# Shaping a nanobody against a CHC2-type zinc finger protein

The target is a zinc finger CHC2-type domain-containing protein from Pseudomonadota, possibly a single domain of it: MKKAHPTLGKHRNTNTDKPKKFGLNRALLPDPIEYLNARGYAVKGRGEWREMICPFHDDSTPSLRINSRKGCFKCMACEAKGGDLIAFHQLLTGKSFIEACKDLGAWENDK

The starting binder is a 121-residue nanobody (VHH): EVQLVESGGGLVQPGGSLRLSCAASGSISGANLKAWYRQAPGKGRELVAGISVIGDTKYADSVKGRFTISRDNAKNTLYLQMNSLRPEDTAVYYCAFERRPGVLEEPYYYWGQGTLVTVSS

Predicted complex (target, then binder):
């Protein structure tokens, strides 16, 4: 008889006092540059801040700056901005926070 | 400044088809969702169909399988193909471009003037 939350479908000798964390696990987020390359975005630069053509308005020159570590971004030509890669994916897809986290492989399910 | 002009509305019999167009002019900056809304007499404006920056679509349950949203980015035009029309589809149809600078920001909308669709015998 198990009184604890299951973790990955297995019982543990350490009892149920370890907190079960649902939802977003930021350690599972993809690398922002790999994410962008996989989706066909040409990312320019070599430093922590990179540039790309903004997908959120009609643009023929790179105007969006994005952080290679955190994925925070701001377009210098339009209003588009966000604090991490999740926000970028949400603006791109129109999906909810939870759906975006799942798309990015960073959402830990309870099943 | 963005101006949206709908066209293609009219009178059609039940079971008929219409194709709505929305021509956008001016600078379209920050639009995250392009959509069709409709408003029947005495009712609120409701989402009919939307298309995201990357082309993902969503539909109201009442129109799924009958309506198709599409776009032509080169012509800066949004379309709604309406098939198997029913009397309850009668409404003024509005083109809308949603701007959302960030996911936590309030959306800002550009609206067209609307085009009337009447489905009647």
């Amino acid at each position: 008889m198990k009184k604890a939350h299951p973790t990955l479908g297995k019982h543990r000798n350490t009892n149920t006092d370890k907190p079960k964390k649902f939802g977003l696990n930021r350690a599972l987020l993809p690398d922002p540059i790999e994410y962008l390359n996989a989706r066909g975005y040409a990312v320019k630069g070599r430093g922590e801040w990179r540039e790309m053509i903004c997908p959120f308005h009609d643009d023929s020159t790179p105007s969006l700056r994005i952080n290679s570590r955190k994925g925070c971004f701001k377009c210098m030509a339009c209003e588009a901005k966000g604090g991490d890669l999740i926000a970028f994916h949400q603006l791109l897809t129109g999906k909810s926070f939870i759906e975006a986290c799942k798309d990015l492989g960073a959402w830990e399910n309870d099943k | 400044e963005v101006q949206l002009v709908e066209s293609g509305g009219g009178l059609v019999q039940p079971g008929g088809s219409l194709r709505l167009s929305c021509a956008a002019s001016g600078s379209i900056s920050g639009a995250n969702l392009k959509a069709w809304y409709r408003q029947a007499p005495g009712k609120g404006r409701e989402l009919v169909a939307g298309i995201s920056v990357i082309g993902d679509t969503k539909y109201a349950d009442s129109v799924k399988g009958r309506f198709t949203i599409s776009r032509d980015n080169a012509k800066n035009t949004l379309y709604l193909q309406m098939n198997s029309l029913r009397p309850e589809d009668t409404a003024v149809y509005y083109c809308a471009f949603e701007r959302r600078p960030g996911v936590l920001e309030e959306p800002y909308y550009y609206w067209g003037q609307g085009t009337l669709v009447t489905v009647s015998s």

On the target, the site comprises the helical residues Arg39, Ala87 and Gln90 to Thr93, and the loop residues Tyr41, Pro55 to His57, Cys78 to Lys81, and Gly94. Both chains are numbered sequentially, without an antibody numbering scheme.

Every structure and every verdict on binding here comes from computation, not experiment. Each design is made from the reference, the best sequence so far, and compared with it. The first reference is the starting nanobody, which cannot be placed on the target with confidence.

## The binder's CDR2 and CDR3 loops

Design 1 makes I54L in CDR2 and ranks lower. Leucine keeps the size of isoleucine but moves the branch away from the backbone. Neither version docks reliably, so contacts offer no explanation.

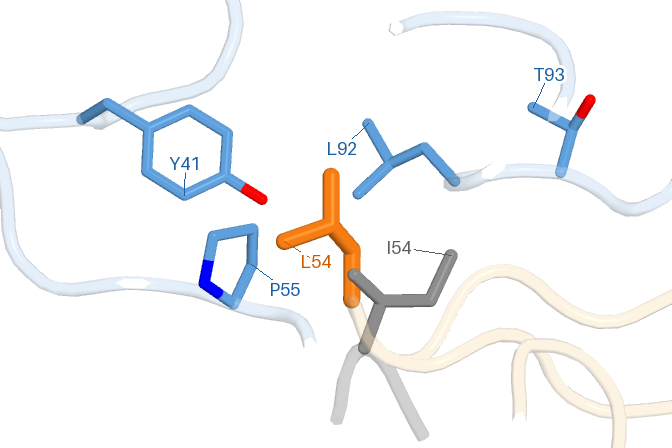
I54L near target Tyr41, Pro55, Leu92 and Thr93, with the old side chain gray, the new one orange and target residues blue. Only one of the repeated predictions is pictured each time, with dashes for its possible hydrogen bonds; only those that persist from model to model count as bonds in the text.

With E98R in CDR3, design 2 falls in predicted affinity. The mutation turns a negative charge positive, but the binder's position remains too uncertain to show what that charge meets.

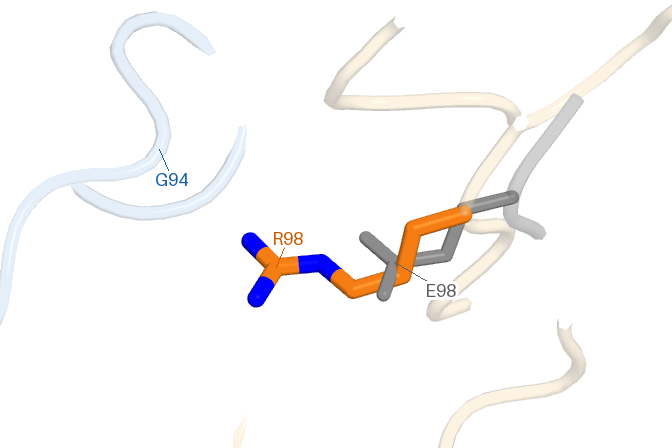
E98R beside target Gly94.

R100Q, in design 3, is expected to hurt. A long, charged CDR3 side chain becomes shorter and neutral, and no dependable binding mode emerges.

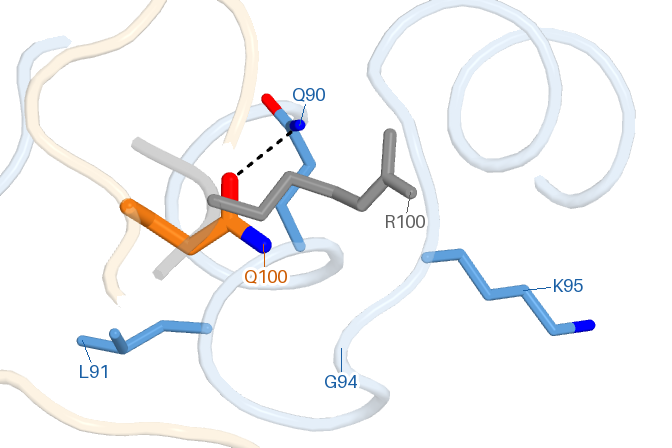
R100Q near target Gln90, Leu91, Gly94 and Lys95, with the old binder overlaid on the new pose.

Design 4 combines I54L + D56M and ranks below the reference. Methionine removes a charge and makes CDR2 more hydrophobic, yet the docking stays unresolved.

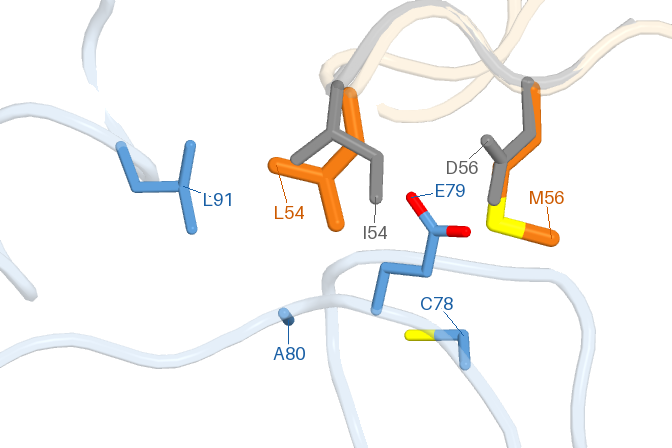
I54L + D56M near target Cys78, Glu79, Ala80 and Leu91, with the old binder overlaid on the new pose.

For S52V + E105D, design 5, predicted affinity drops. CDR2 loses a hydroxyl and an acidic CDR3 side chain is shortened. No trustworthy contacts are available to separate the two effects.

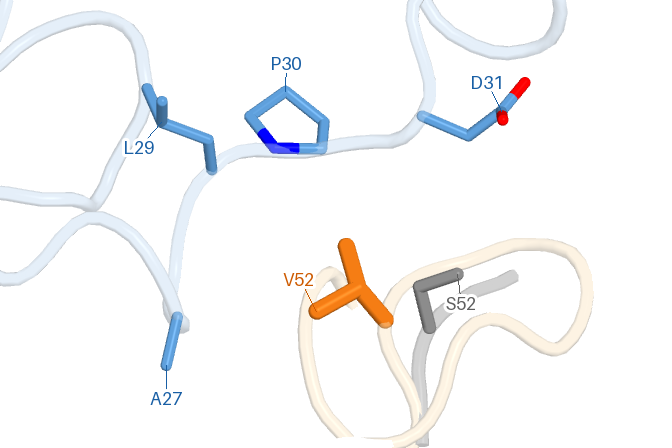
S52V near target Ala27, Leu29, Pro30 and Asp31, with the old binder overlaid on the new pose.

Design 6, R99Y, ranks lower. An aromatic ring replaces a flexible, positive side chain in CDR3 without settling the binder on any surface.

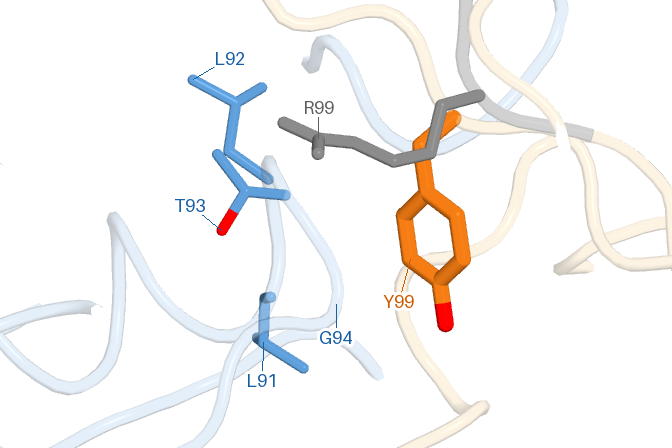
R99Y near target Leu91 to Gly94, with the old binder overlaid on the new pose.

S52T in design 7 is expected to weaken binding. Threonine keeps the CDR2 hydroxyl and adds a methyl group, but with the placement still in doubt, the cause is unknown.

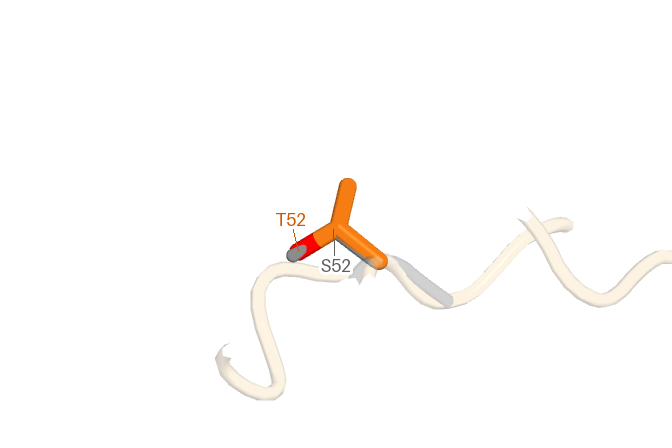
S52T, with the old binder overlaid on the new pose and no target residue close enough to draw.

Design 8 carries V53I + P101Y, and predicted affinity rises. A defined pose now appears. In CDR2, Ile53 rests against target Phe56 and Leu92, hydrophobic partners that suit its extra carbon. In CDR3, Tyr101 lies against target Cys78 and Ala80 and forms a backbone-to-backbone hydrogen bond with Lys81. Replacing proline supplies a broad ring and frees a backbone NH, either of which could help. Neither mutation is tested alone, so they share the credit, and both pass into the new reference.

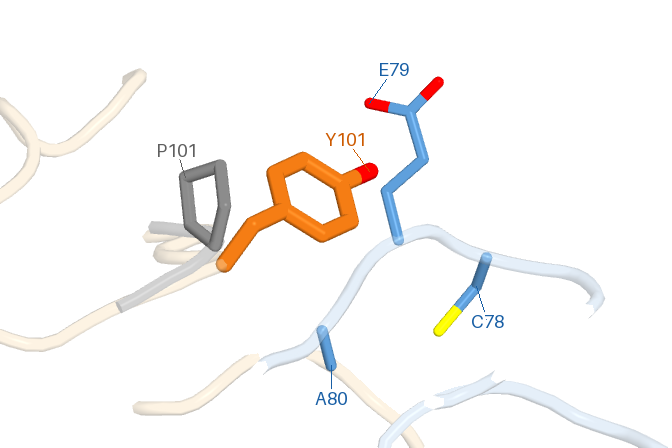
P101Y beside target Cys78, Glu79 and Ala80.

## Around the target's Leu91 and Leu92

R99F + R100L puts design 9 far below the reference. Before the change, the binder's Arg99 hydrogen-bonds to the backbone of target Phe56, and Arg100 leans on target Leu91. Afterward, the pose is no longer reliable. The hydrophobic replacements remove two charges and their side-chain hydrogen bond donors, though which loss matters more is unclear.

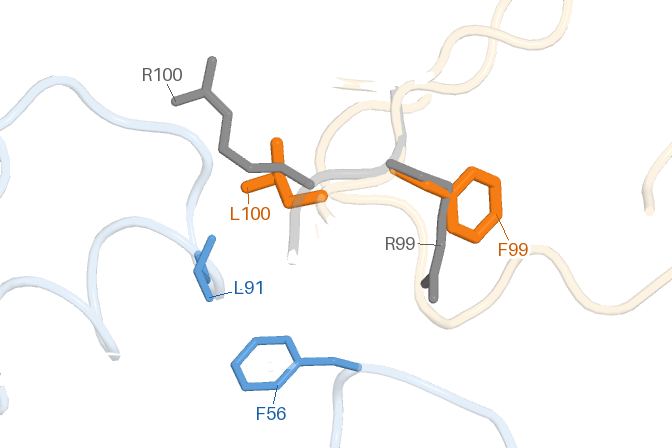
R99F + R100L near target Phe56 and Leu91, with the variant overlaid on the earlier pose.

Design 10 returns to I54L, and predicted affinity rises sharply. Ile54 contacts only target Leu92, whereas Leu54 reaches Thr93 too and makes a backbone-to-backbone hydrogen bond with Leu92. Nearby, the binder's Ser52 gains a hydrogen bond to the Leu92 backbone, and Asp56 forms a salt bridge with target Lys95. Moving the branch outward probably lets CDR2 sit closer to the end of the helix. The same mutation ranks lower in design 1, so its value seems to depend on the pose established by V53I + P101Y. This design becomes the reference.

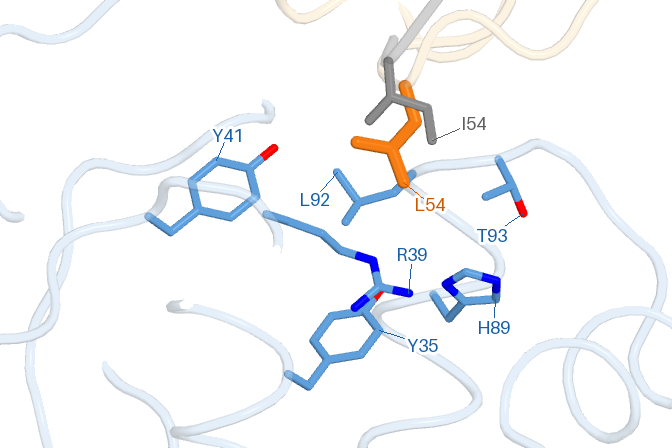
I54L among target Tyr35, Arg39, Tyr41, His89, Leu92 and Thr93.

E98R, in design 11, is expected to hurt greatly. The binder's Glu98 has no persistent target contact, yet the docking becomes uncertain with arginine. Contacts do not explain this. One possibility is that a third consecutive arginine disturbs the shape of CDR3.

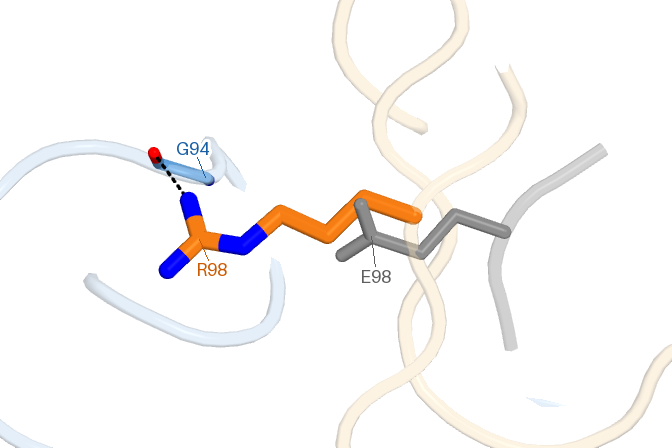
E98R beside target Gly94.

Design 12 pairs E98R + G102S and ranks much lower. Arg98 now hydrogen-bonds to the backbone of target Gly94, while Ser102, like the glycine before it, only grazes target Lys81 and Leu91. However, the binder's Ser52 and Leu54 lose their hydrogen bonds to Leu92, and its Ser27 loses contact with target Asp58. The new bond apparently cannot make up for the loosened CDR2.

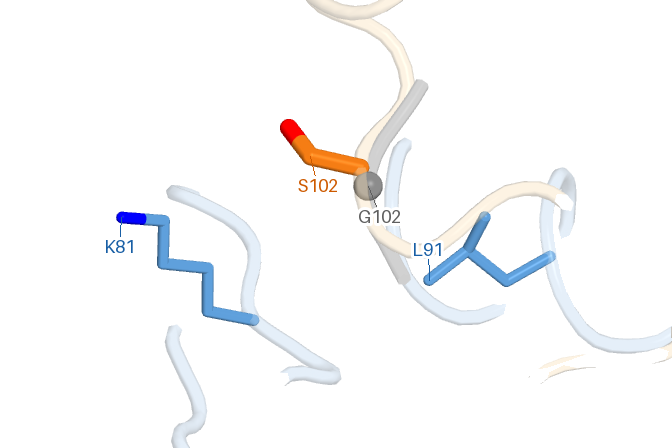
G102S beside target Lys81 and Leu91.

With A31I + G102S, design 13 ranks higher. In CDR1, Ala31 has no lasting target contact, while the larger Ile31 brushes target Phe56. Ser102 remains marginal against Lys81 and Leu91. The clearer gains lie next door: the binder's Gly30 forms a backbone-to-backbone hydrogen bond with Phe56, and Tyr101 extends its packing to target Glu79. These seem to outweigh the loss of the Ser27 contact with target Asp58 and the Arg99 bond to Phe56. Neither mutation is isolated, and both are carried into the new reference.

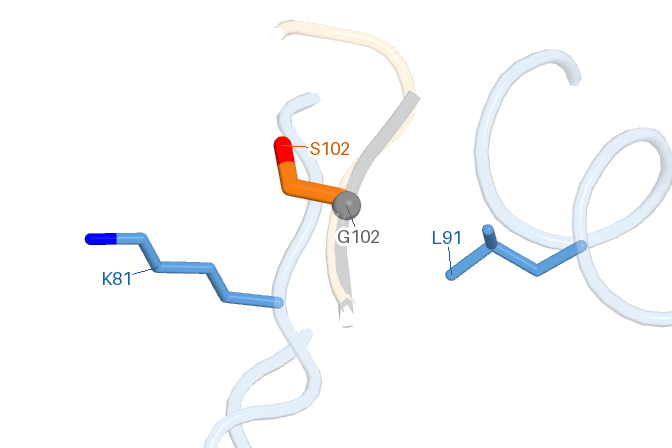
G102S near target Lys81 and Leu91.

## CDR3, its neighbors and the target helix

Predicted affinity falls steeply with R100Q in design 14. Arg100 lies against target Leu91, and with glutamine the binder has no dependable placement. Arginine's long hydrocarbon stem may provide packing, but leucine does not preserve the pose in design 9 either, albeit alongside R99F. Its reach or charge may therefore matter as well.

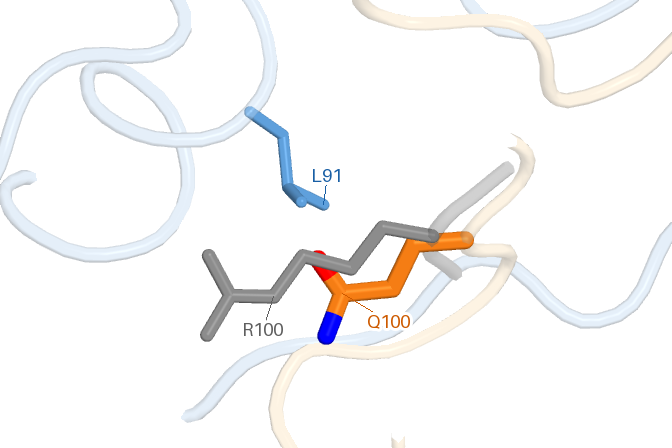
R100Q beside target Leu91, with the variant overlaid on the earlier pose.

Design 15, L104G, ranks about level with the reference. Neither leucine nor glycine at this CDR3 position holds a contact with the target, which probably explains the tolerance. The binder's Ser102 settles against target Lys81 without a clear benefit, and the reference keeps Leu104.

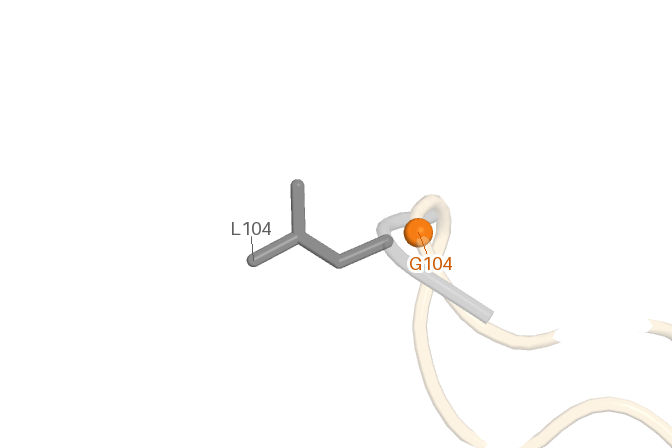
L104G, with no target residue close enough to draw.

D56N + V103L, design 16, is expected to hurt badly. In the current reference, the binder's Asp56 has only a glancing contact with target Thr93, while Val103 nestles against Ala87, Gln90 and Leu91. The variant no longer docks convincingly. Leucine may be too long for that patch of helix, but the lost CDR2 charge could also be responsible.

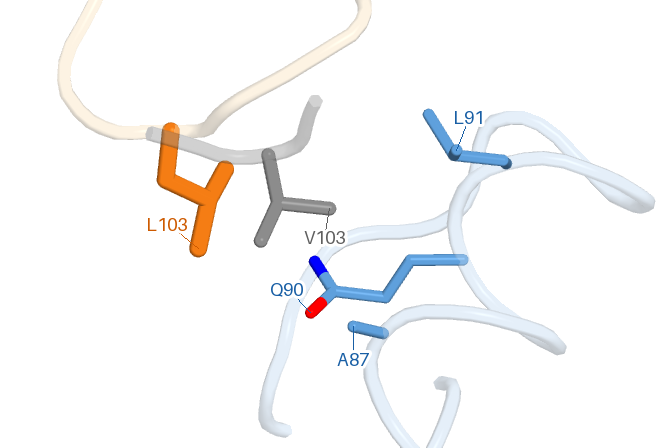
V103L near target Ala87, Gln90 and Leu91, with the variant overlaid on the earlier pose.

Design 17 joins R100Q + Y108E and ranks far lower. The pose becomes unreliable, leaving no counterpart to Arg100's packing on target Leu91. The binder's Tyr108, in CDR3, has no stable target contact to lose. Since R100Q alone causes a large drop, the effect of Y108E cannot be read.

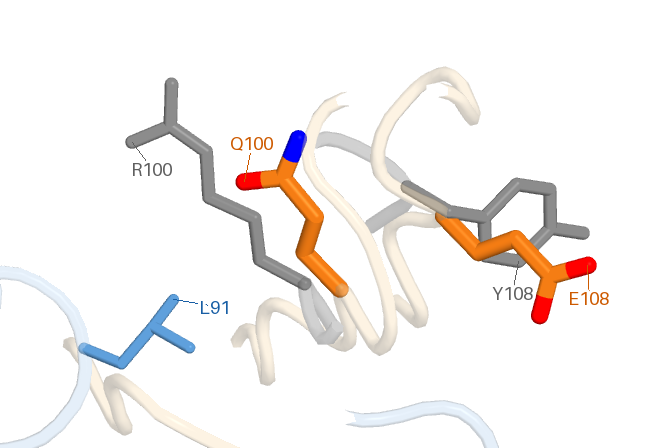
R100Q + Y108E near target Leu91, with the variant overlaid on the earlier pose.

N32D in CDR1 gives design 18 a large fall in predicted affinity. Asn32 sits against target Leu91 and hydrogen-bonds to its backbone, but with aspartate no credible pose remains. Although nearly the same shape, aspartate lacks the amide NH2. It probably removes a donor and places a negative charge beside a backbone carbonyl.

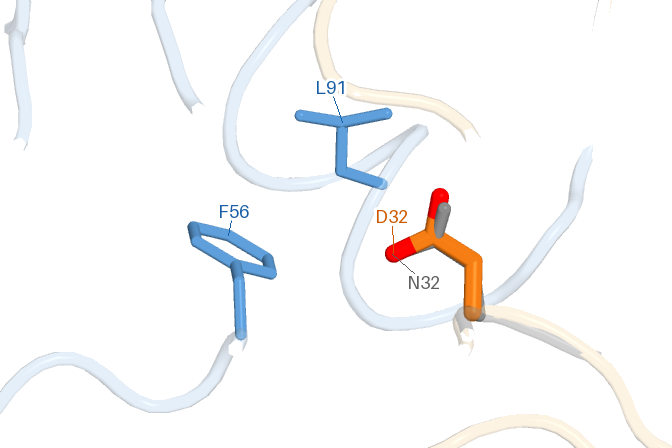
N32D near target Phe56 and Leu91, with the variant overlaid on the earlier pose.

## The complete interface

The best overall is design 13, which carries A31I + V53I + I54L + P101Y + G102S. It ranks far above the start, although its predicted interface is only moderately confident.

Its sequence is: EVQLVESGGGLVQPGGSLRLSCAASGSISGINLKAWYRQAPGKGRELVAGISILGDTKYADSVKGRFTISRDNAKNTLYLQMNSLRPEDTAVYYCAFERRYSVLEEPYYYWGQGTLVTVSS

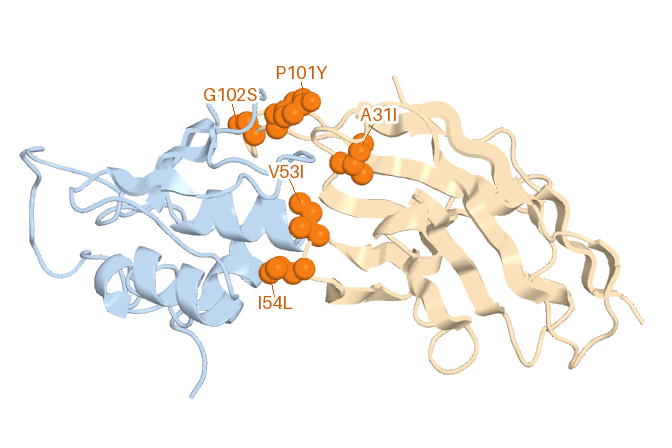
The final complex, with the target pale blue, the binder pale orange and side chains that differ from the start shown as orange spheres.

The predictions favor a binder that combines hydrophobic packing with hydrogen bonds to the target's backbone. In CDR2, that means aliphatic residues at 53 and 54: Ile53 against target Phe56 and Leu92, and Leu54 against Tyr41 and Leu92. Both hydrogen-bond to Leu92 through their backbones, and the small, polar Ser52 also bonds to the Leu92 backbone. In CDR1, the models favor a neutral amide at 32 for target Leu91, with Gly30 meeting the backbone of Phe56.

In CDR3, the favored arrangement has a long, positive Arg100 against target Leu91, a compact Val103 against Ala87, Gln90 and Leu91, and an aromatic Tyr101 across Cys78 to Ala80, its backbone bonded to Lys81. Position 104 tolerates losing its side chain. The binder's Glu105 lies near the like charge of target Glu79, a possible weakness, though no design tests removing that charge.

The predictions argue against arginine at binder position 98, glutamine at 100 and aspartate at 32. They also disfavor R99F + R100L and D56N + V103L as pairs, and any new contact that comes at the cost of CDR2's hydrogen bonds to target Leu92.